Client: Which surface of the target does this nanobody cover?

Consultant: A largely helical patch on a bacterial gamma-glutamylcyclotransferase, where exposed isoleucine, proline and aromatic side chains lie among charged ones. Every structure and change in binding discussed here is a computed prediction, not an observation.

Client: Here are the sequences, each numbered sequentially rather than by an antibody scheme.

Target: MYYFAYGSNMNLDQMKIRCPDSIFIRRVFLTGYRFVYDGKSYSRRGGVANIVKSAEDIVWGGLFEITESCLKNLDEYEGYPSFYNRKEFQVQDDERNFFNAIAYYRTGKVPSEPSSSYRQEVIQGARDCGLPEEYIKENL

Starting nanobody: EVQLVESGGGLVQAGGSLRLFCAASGFTVSDYQIAWLRQAPGKRREWVALITKSGSTYYADSVKDRFTISRDNAKNTVSLQMNSLKPEDTAIYFCARAERLGGLLWGQGTQVTVSS

Computed backbone of the complex, before any changes:
């Protein structure tokens, strides 16, 4: 099954440790959404990665192939269903191939600044996945 | 306080063996997935070995069949037995635990130097 990471799980070391059976495939993007930091996480001391509907925006991230045991691990680490929810999204690569991928999201949250350490984890993950540098600078 | 502390590093000749230890405090190692990672001079950090909560183990191809990760629940430690060491294994070795909602808990690292 496919998993779309747009936050700290783009960090390949973190993703491997959380989901040892995972395989990074390629960078992909989701249309009709934008990246935000929002809500509050006590453990992260600030806002955390999320996506919200935004008709003219896109979210870049990493596409992973995962197992059902990986999904159970991710659910635990993301606090599903109470902290994050999840559903399938349609993402695409640079060559117009489409993938139905699971991603975690939250609703009803207020924009909030992340801690500097959390932001740097997301930025490093984005570089691990090869996301466009302009996207990283403008959105993360 | 939650901590990981690595030890057991040192200088060893090629073909030799070394055993690293990762001591956990503030949490129970069997409740988490624990990994060894390493960083050689001028290179990116790479994962090396991992032990799951259930005790399943995973290895990077470069160390498979030479390195063994294990856990001692009574001592609250994870260890890495490194056999048939090569100069390419020279690195700072770290143990790590994945955190909820992102991030890794790291130790300070222990230096392993393999002379040719």
């Amino acid at each position: 099954m496919y998993y779309f990471a747009y936050g700290s799980n783009m960090n390949l070391d973190q993703m491997k440790i959380r989901c040892p059976d995972s395989i990074f495939i390629r960078r992909v993007f989701l249309t009709g959404y934008r990246f935000v930091y929002d809500g509050k996480s006590y453990s992260r001391r600030g806002g955390v990665a999320n996506i919200v509907k935004s008709a003219e925006d896109i979210v870049w991230g990493g596409l992973f192939e995962i197992t059902e045991s990986c999904l159970k691990n991710l659910d635990e680490y993301e606090g599903y269903p109470s902290f994050y929810n999840r559903k399938e999204f349609q993402v695409q690569d640079d060559e117009r191939n489409f993938f139905n991928a699971i991603a975690y999201y939250r609703t009803g949250k207020v924009p909030s600044e992340p801690s500097s350490s959390y932001r740097q984890e997301v930025i490093q993950g984005a570089r691990d996945c090869g996301l466009p540098e302009e996207y990283i600078k403008e959105n993360l | 306080e939650v901590q990981l502390v690595e030890s057991g590093g040192g200088l060893v000749q090629a073909g030799g063996s070394l055993r690293l230890f990762c001591a956990a405090s503030g949490f129970t190692v069997s409740d988490y997935q624990i990994a060894w990672l390493r960083q050689a001079p001028g290179k990116r950090r790479e994962w090396v070995a991992l032990i799951t909560k259930s005790g399943s183990t995973y290895y990077a191809d470069s160390v498979k069949d030479r390195f063994t990760i294990s856990r001692d629940n009574a001592k609250n430690t994870v260890s890495l037995q490194m056999n048939s060491l090569k100069p390419e294994d020279t690195a700072i070795y770290f143990c790590a635990r994945a955190e909820r909602l992102g991030g890794l808990l790291w130790g300070q690292g222990t230096q392993v130097t393999v002379s040719s």

In the first round, what happens with L101M, G102Y and L104P in the binder's CDR3?

Consultant: Leu101 shares a backbone hydrogen bond with target Tyr77 and lies against target Glu78, Phe83 and Tyr84. Gly102's backbone bonds to target Arg44, and Leu104 covers target Gln14 and Ile17. The variant is far inferior by the score, so the start remains the incumbent, our best so far. No reliable pose emerges. Tyrosine or proline may distort the loop, but the mutations cannot be judged separately.

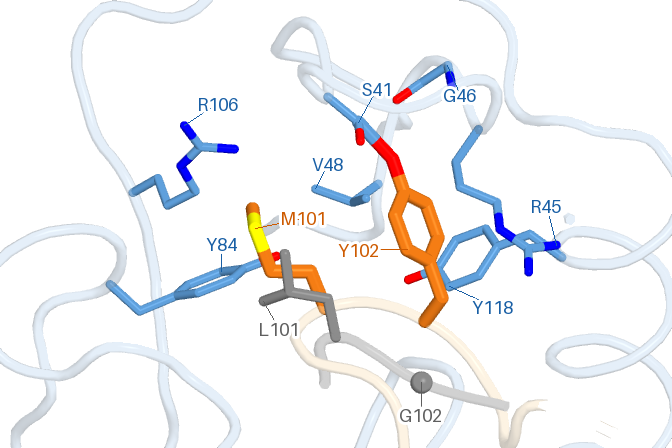
L101M and G102Y near target Ser41, Tyr84 and Tyr118, with old side chains gray, new ones orange and target residues blue. Here and below, any dashes link polar atoms that lie close in one sampled model; the text goes by what most predictions agree on, which may be fewer bonds.

Client: What about A35Y in CDR1?

Consultant: Ala35 rests against target Ile17. By the score, tyrosine is far inferior. The complex has no dependable placement, probably because a ring cannot fit where a methyl group sits.

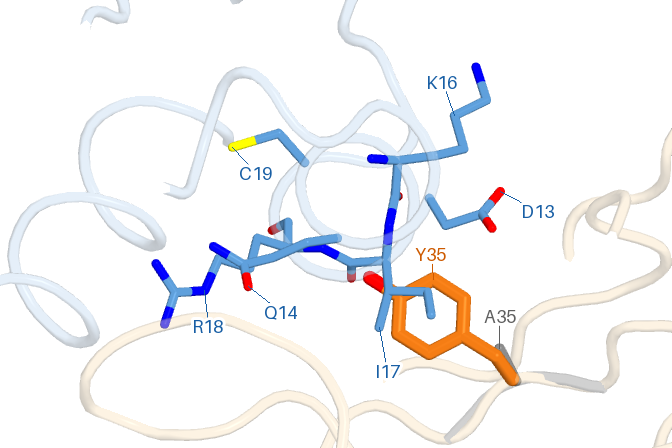
A35Y overlaid on the earlier pose, near target Gln14, Lys16 and Ile17.

Client: And Q33W with L104D?

Consultant: Gln33 in CDR1 hydrogen-bonds to the backbone of target Ile17 and Arg18, while Leu104 covers target Gln14 and Ile17. This pair scores as far inferior, and its pose is uncertain. Tryptophan may crowd the target backbone, or aspartate may put charge against a nonpolar surface.

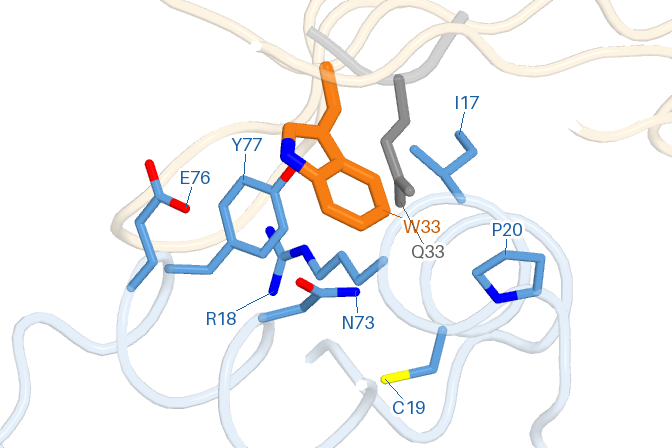
Q33W with target Ile17, Arg18 and Tyr77.

Client: How does A98K fare?

Consultant: Ala98 in CDR3 touches target Tyr77. Lysine proves far inferior by the score. There is no trustworthy pose to inspect, but a long, positive side chain plausibly suits neither the space nor nearby target Arg18.

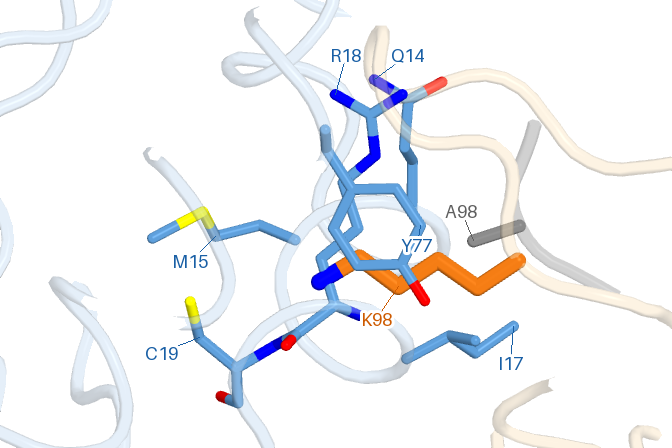
A98K overlaid on the earlier pose, near target Ile17, Arg18 and Tyr77.

Client: What does Q33N do?

Consultant: It shortens the side chain that bonds to the backbone of target Ile17 and Arg18. The result is superior by the score and becomes the incumbent. Asn33 keeps the bond to Ile17, drops the one to Arg18, and also nestles against Ile17. The shorter amide seems to fit more snugly.

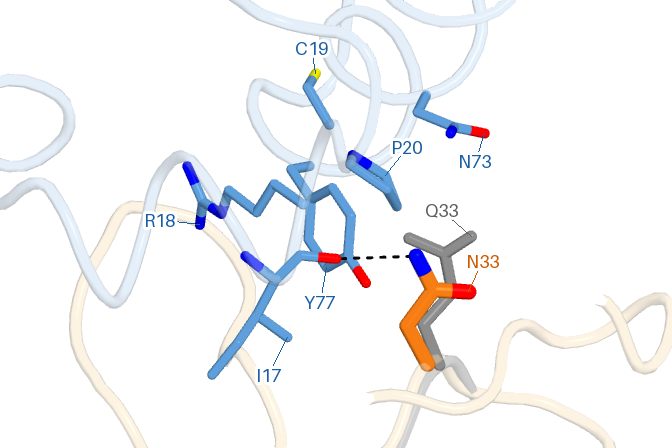
Q33N with target Ile17, Arg18 and Pro20.

Client: Next come S54G, E99I and R100K.

Consultant: Ser54 in CDR2 has no stable contact. In CDR3, Glu99's backbone bonds to target Arg18, and Arg100 now only grazes target residues including Glu76 and Tyr77. The score rates this trio superior, and all three carry forward. Gly54 stays free of the target, Ile99 keeps the backbone bond, and Lys100 settles against target Tyr77. That packing may help, but no mutation is isolated.

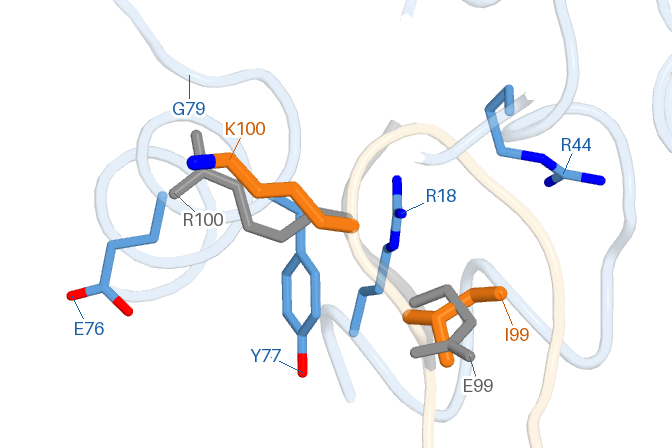
R100K and E99I with target Arg18, Arg44 and Tyr77.

Client: What about A98I?

Consultant: In the incumbent, Ala98 sits against target Arg18 and Tyr77. Isoleucine is far inferior by the score. It touches target Ile17 and Tyr77, and new backbone bonds link binder Trp47 to target Asp13 and binder Gly102 to target Arg18. However, binder Ile99 loses its bond to Arg18, and binder Leu101 leaves target Arg44 and Tyr84. The extra bulk apparently levers CDR3 out of place.

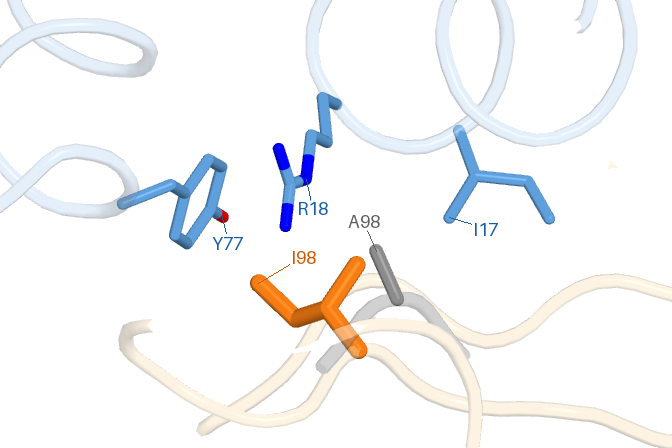
A98I with target Ile17, Arg18 and Tyr77.

Client: And Y58N together with L104Y?

Consultant: Tyr58 in CDR2 lies on target Pro20 and hydrogen-bonds to target Asp21; Leu104 covers target Gln14 and Ile17. On the score, this round is far inferior. Asn58 only brushes Pro20, while Tyr104 retains the packing and adds bonds to target Asn11 and the Gln14 backbone. Losing the ring over proline may outweigh those bonds, though Tyr104 could carry its own cost.

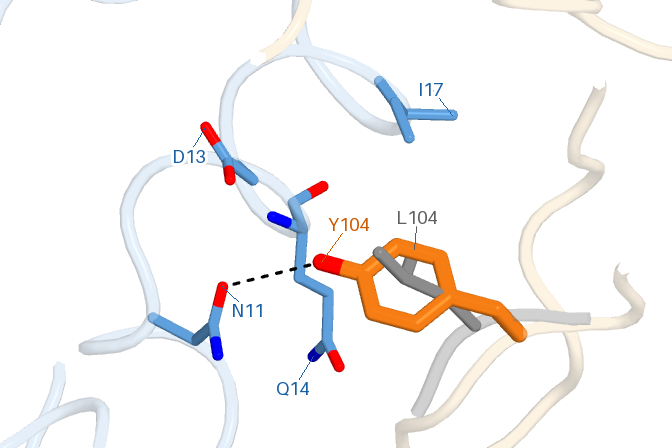
L104Y with target Asn11, Gln14 and Ile17.

Client: How does K53Y turn out?

Consultant: Lys53 in CDR2 forms a salt bridge with target Glu76. The mutant is inferior by the score. Tyr53 merely skims target Asn73, so the charge pair is probably lost with little in return.

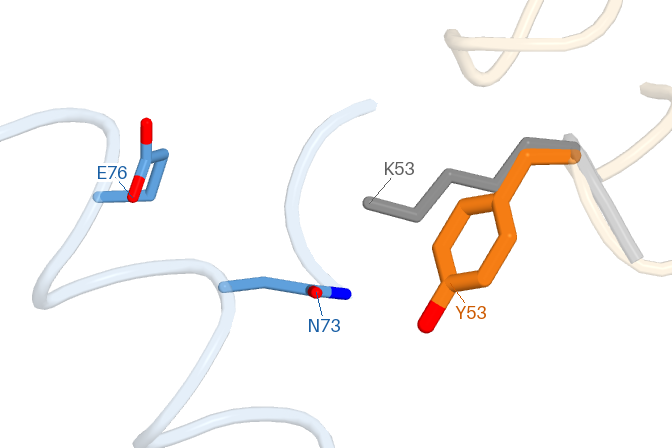
K53Y with target Asn73 and Glu76.

Client: What follows from G102N?

Consultant: Gly102 bonds through its backbone to target Arg44. Asparagine scores as inferior. It reaches target Tyr118, but the backbone bond disappears, as does binder Leu101's contact with that arginine. Glycine likely permits a shape or close approach that a side chain disturbs.

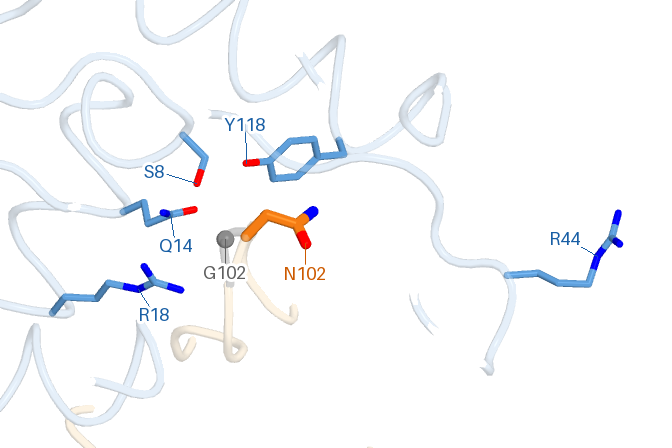
G102N with target Arg18, Arg44 and Tyr118.

Client: And I34V with K100P?

Consultant: Ile34 in CDR1 makes no lasting contact, and Lys100 leans on target Tyr77. The score is essentially unchanged, so the incumbent stays. Val34 is also out of contact, and Pro100 only grazes target Arg18, Arg44 and Tyr77. This suggests that packing from position 100 is dispensable.

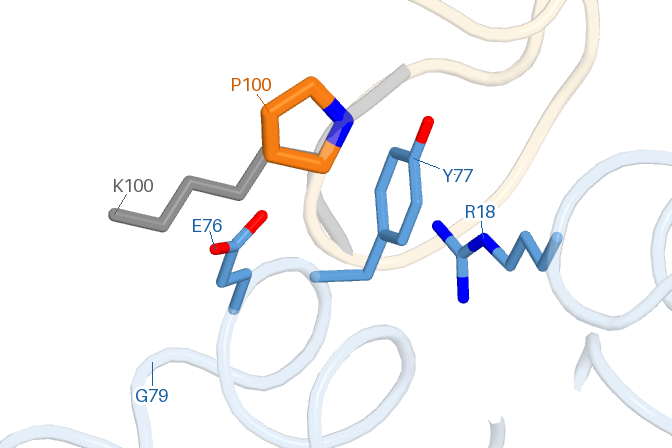
K100P with target Arg18, Glu76 and Tyr77.

Client: What about S56T in CDR2?

Consultant: Ser56 has no regular partner on the target. The variant is about level by the score and is not kept. Thr56 finds no partner either, which probably explains the indifference.

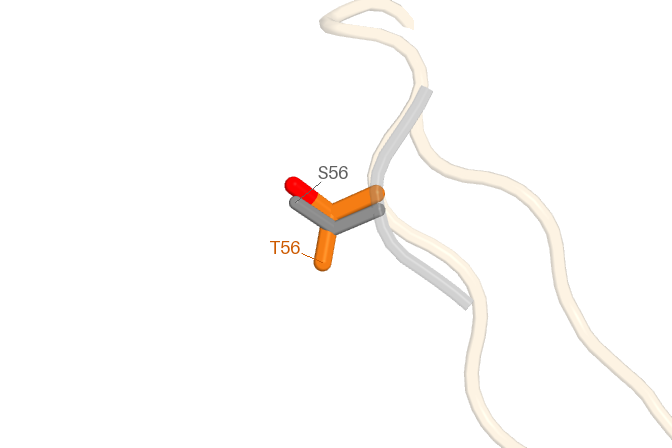
S56T, with no target residue near enough to draw.

Client: How do N33L, L50R and L104Q do together?

Consultant: All three original residues touch target Ile17. Asn33 also bonds to its backbone, Leu50 in CDR2 meets target Pro20, and Leu104 meets target Gln14. The combination comes out far inferior by the score, with no credible pose. It removes a hydrogen-bonding amide and makes two nonpolar contacts polar, and any of these changes might be responsible.

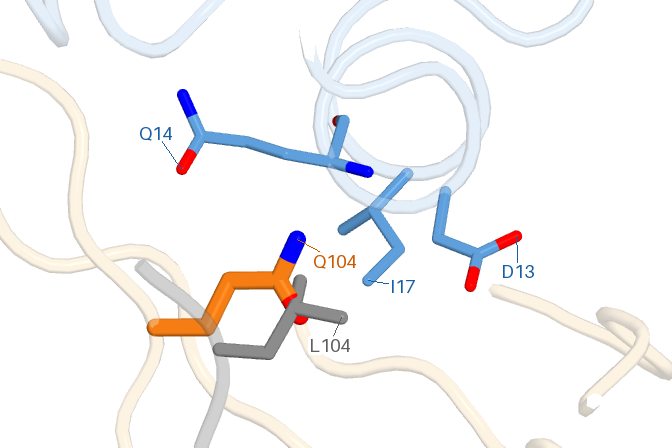
L104Q with target Asp13, Gln14 and Ile17.

Client: And A35V, Y58R and I99D?

Consultant: Ala35 touches target Ile17, Tyr58 engages target Pro20 and Asp21, and Ile99's backbone bonds to target Arg18. By the score, this set is far inferior. Its placement is unresolved, so crowding by valine or loss of the tyrosine ring is only a guess, and aspartate may contribute too.

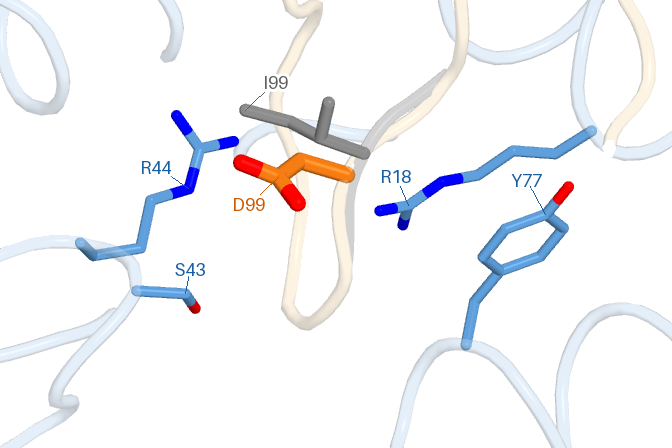
I99D with target Arg18, Arg44 and Tyr77.

Client: What happens with A98G, K100R and G103S?

Consultant: Ala98 contacts target Arg18 and Tyr77, Lys100 shares Tyr77, and Gly103's backbone bonds to target Gln14. The variant ranks as far inferior by the score. Gly98 and Arg100 make only glancing contacts, and Ser103 bonds to target Glu121. Binder Leu101 and Gly102 gain backbone bonds to target Ser43 and Arg18 respectively, but Leu101 comes away from target Arg44 and Tyr84. As with A98I, new hydrogen bonds seem not to repay lost packing.

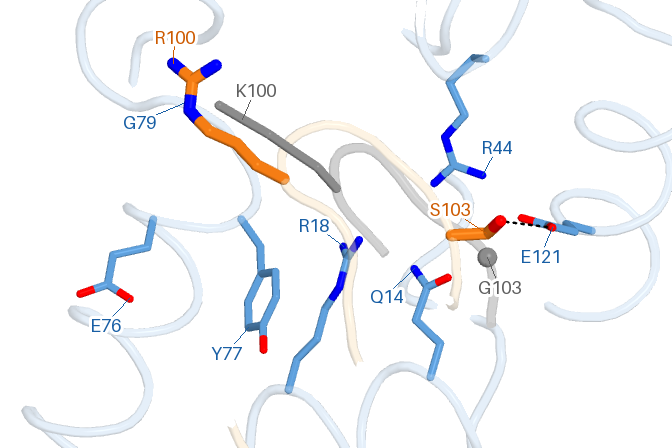
K100R and G103S with target Gln14, Tyr77 and Glu121.

Client: What does T28A do?

Consultant: Thr28 in CDR1 has no consistent target contact. The score hardly moves, and the incumbent stands. Ala28 is equally uninvolved, presumably because it lies outside the interface.

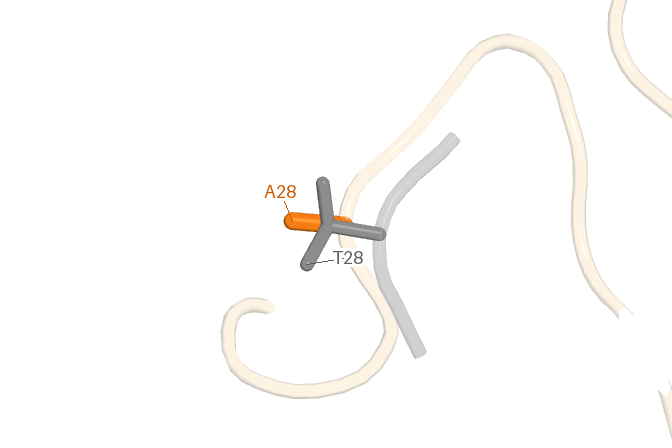
T28A, with no target residue within drawing range.

Client: And L50I with S56T?

Consultant: Leu50 rests on target Ile17 and Pro20, while Ser56 has no stable contact. Superior by the score, this pair becomes the incumbent. Ile50 meets target Lys16 and Pro20, Thr56 remains free, and binder Tyr58 loses its hydrogen bond to target Asp21. Since S56T alone makes little difference, L50I likely supplies the gain, perhaps because its branching fits this ridge more closely.

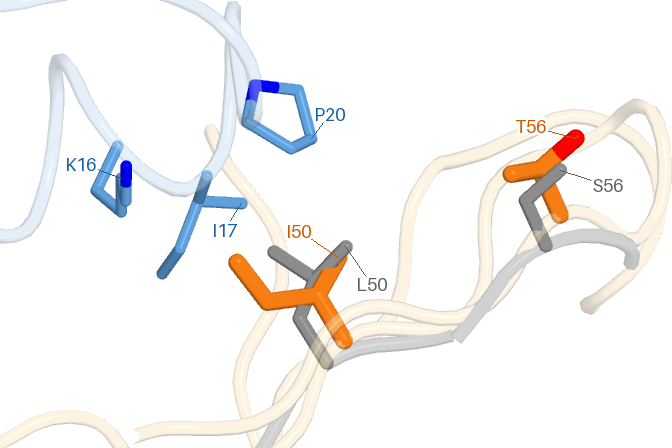
L50I and S56T with target Lys16, Ile17 and Pro20.

Client: What about I50L, Y58P and G103A?

Consultant: Ile50 touches target Lys16 and Pro20, Tyr58 lies over target Pro20 and Asp21, and Gly103's backbone bonds to target Gln14 and Glu121. The score marks this variant as far inferior. Leu50 returns to Ile17 and Pro20, Pro58 loses touch, and Ala103 trades its bonds for contact with target Arg44. Binder Thr52 picks up Pro20, and binder Leu101 swaps packing against that arginine for a backbone bond. Each mutation plausibly costs something, but their shares are unknown.

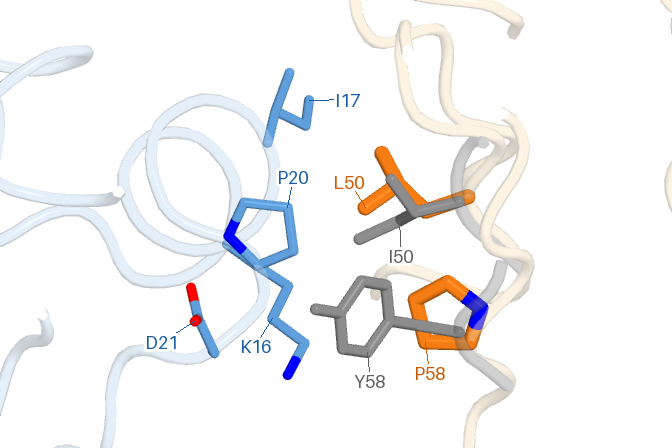
I50L and Y58P with target Ile17, Pro20 and Asp21.

Client: Which design is best overall?

Consultant: The one carrying Q33N, L50I, S54G, S56T, E99I and R100K. It is far superior to the start by the score, and its interface is predicted with confidence.

Final nanobody: EVQLVESGGGLVQAGGSLRLFCAASGFTVSDYNIAWLRQAPGKRREWVAIITKGGTTYYADSVKDRFTISRDNAKNTVSLQMNSLKPEDTAIYFCARAIKLGGLLWGQGTQVTVSS

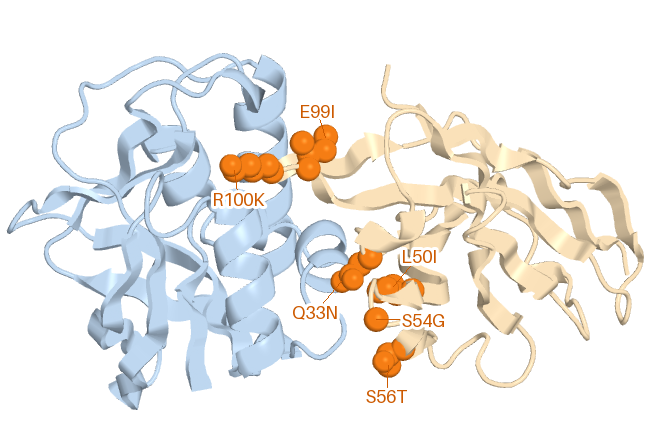
The final complex, with the target pale blue, the binder pale orange and side chains that differ from the start as orange spheres.

Client: So what does this target want from a binder?

Consultant: The predictions favor a close fit around target Ile17 and Pro20. On the binder, that means a short amide at 33, alanine at 35, isoleucine at 50 and probably Tyr58 and Leu104, although those two change only alongside other mutations. Framework Leu37, Arg45 and Trp47 extend the modelled interface over target Asp13 and Lys16, and a positive charge at binder position 53 is favored opposite target Glu76.

In CDR3, they favor alanine at 98, glycine at 102 and probably glycine at 103. These appear to preserve the backbone hydrogen bonds and keep Leu101 seated against target Arg44, Glu78, Phe83 and Tyr84. Binder positions 28, 34, 56 and 100 look more tolerant. The predictions argue against adding bulk at 35 or 98, removing the salt bridge at 53, and accepting new hydrogen bonds at the expense of Leu101's packing.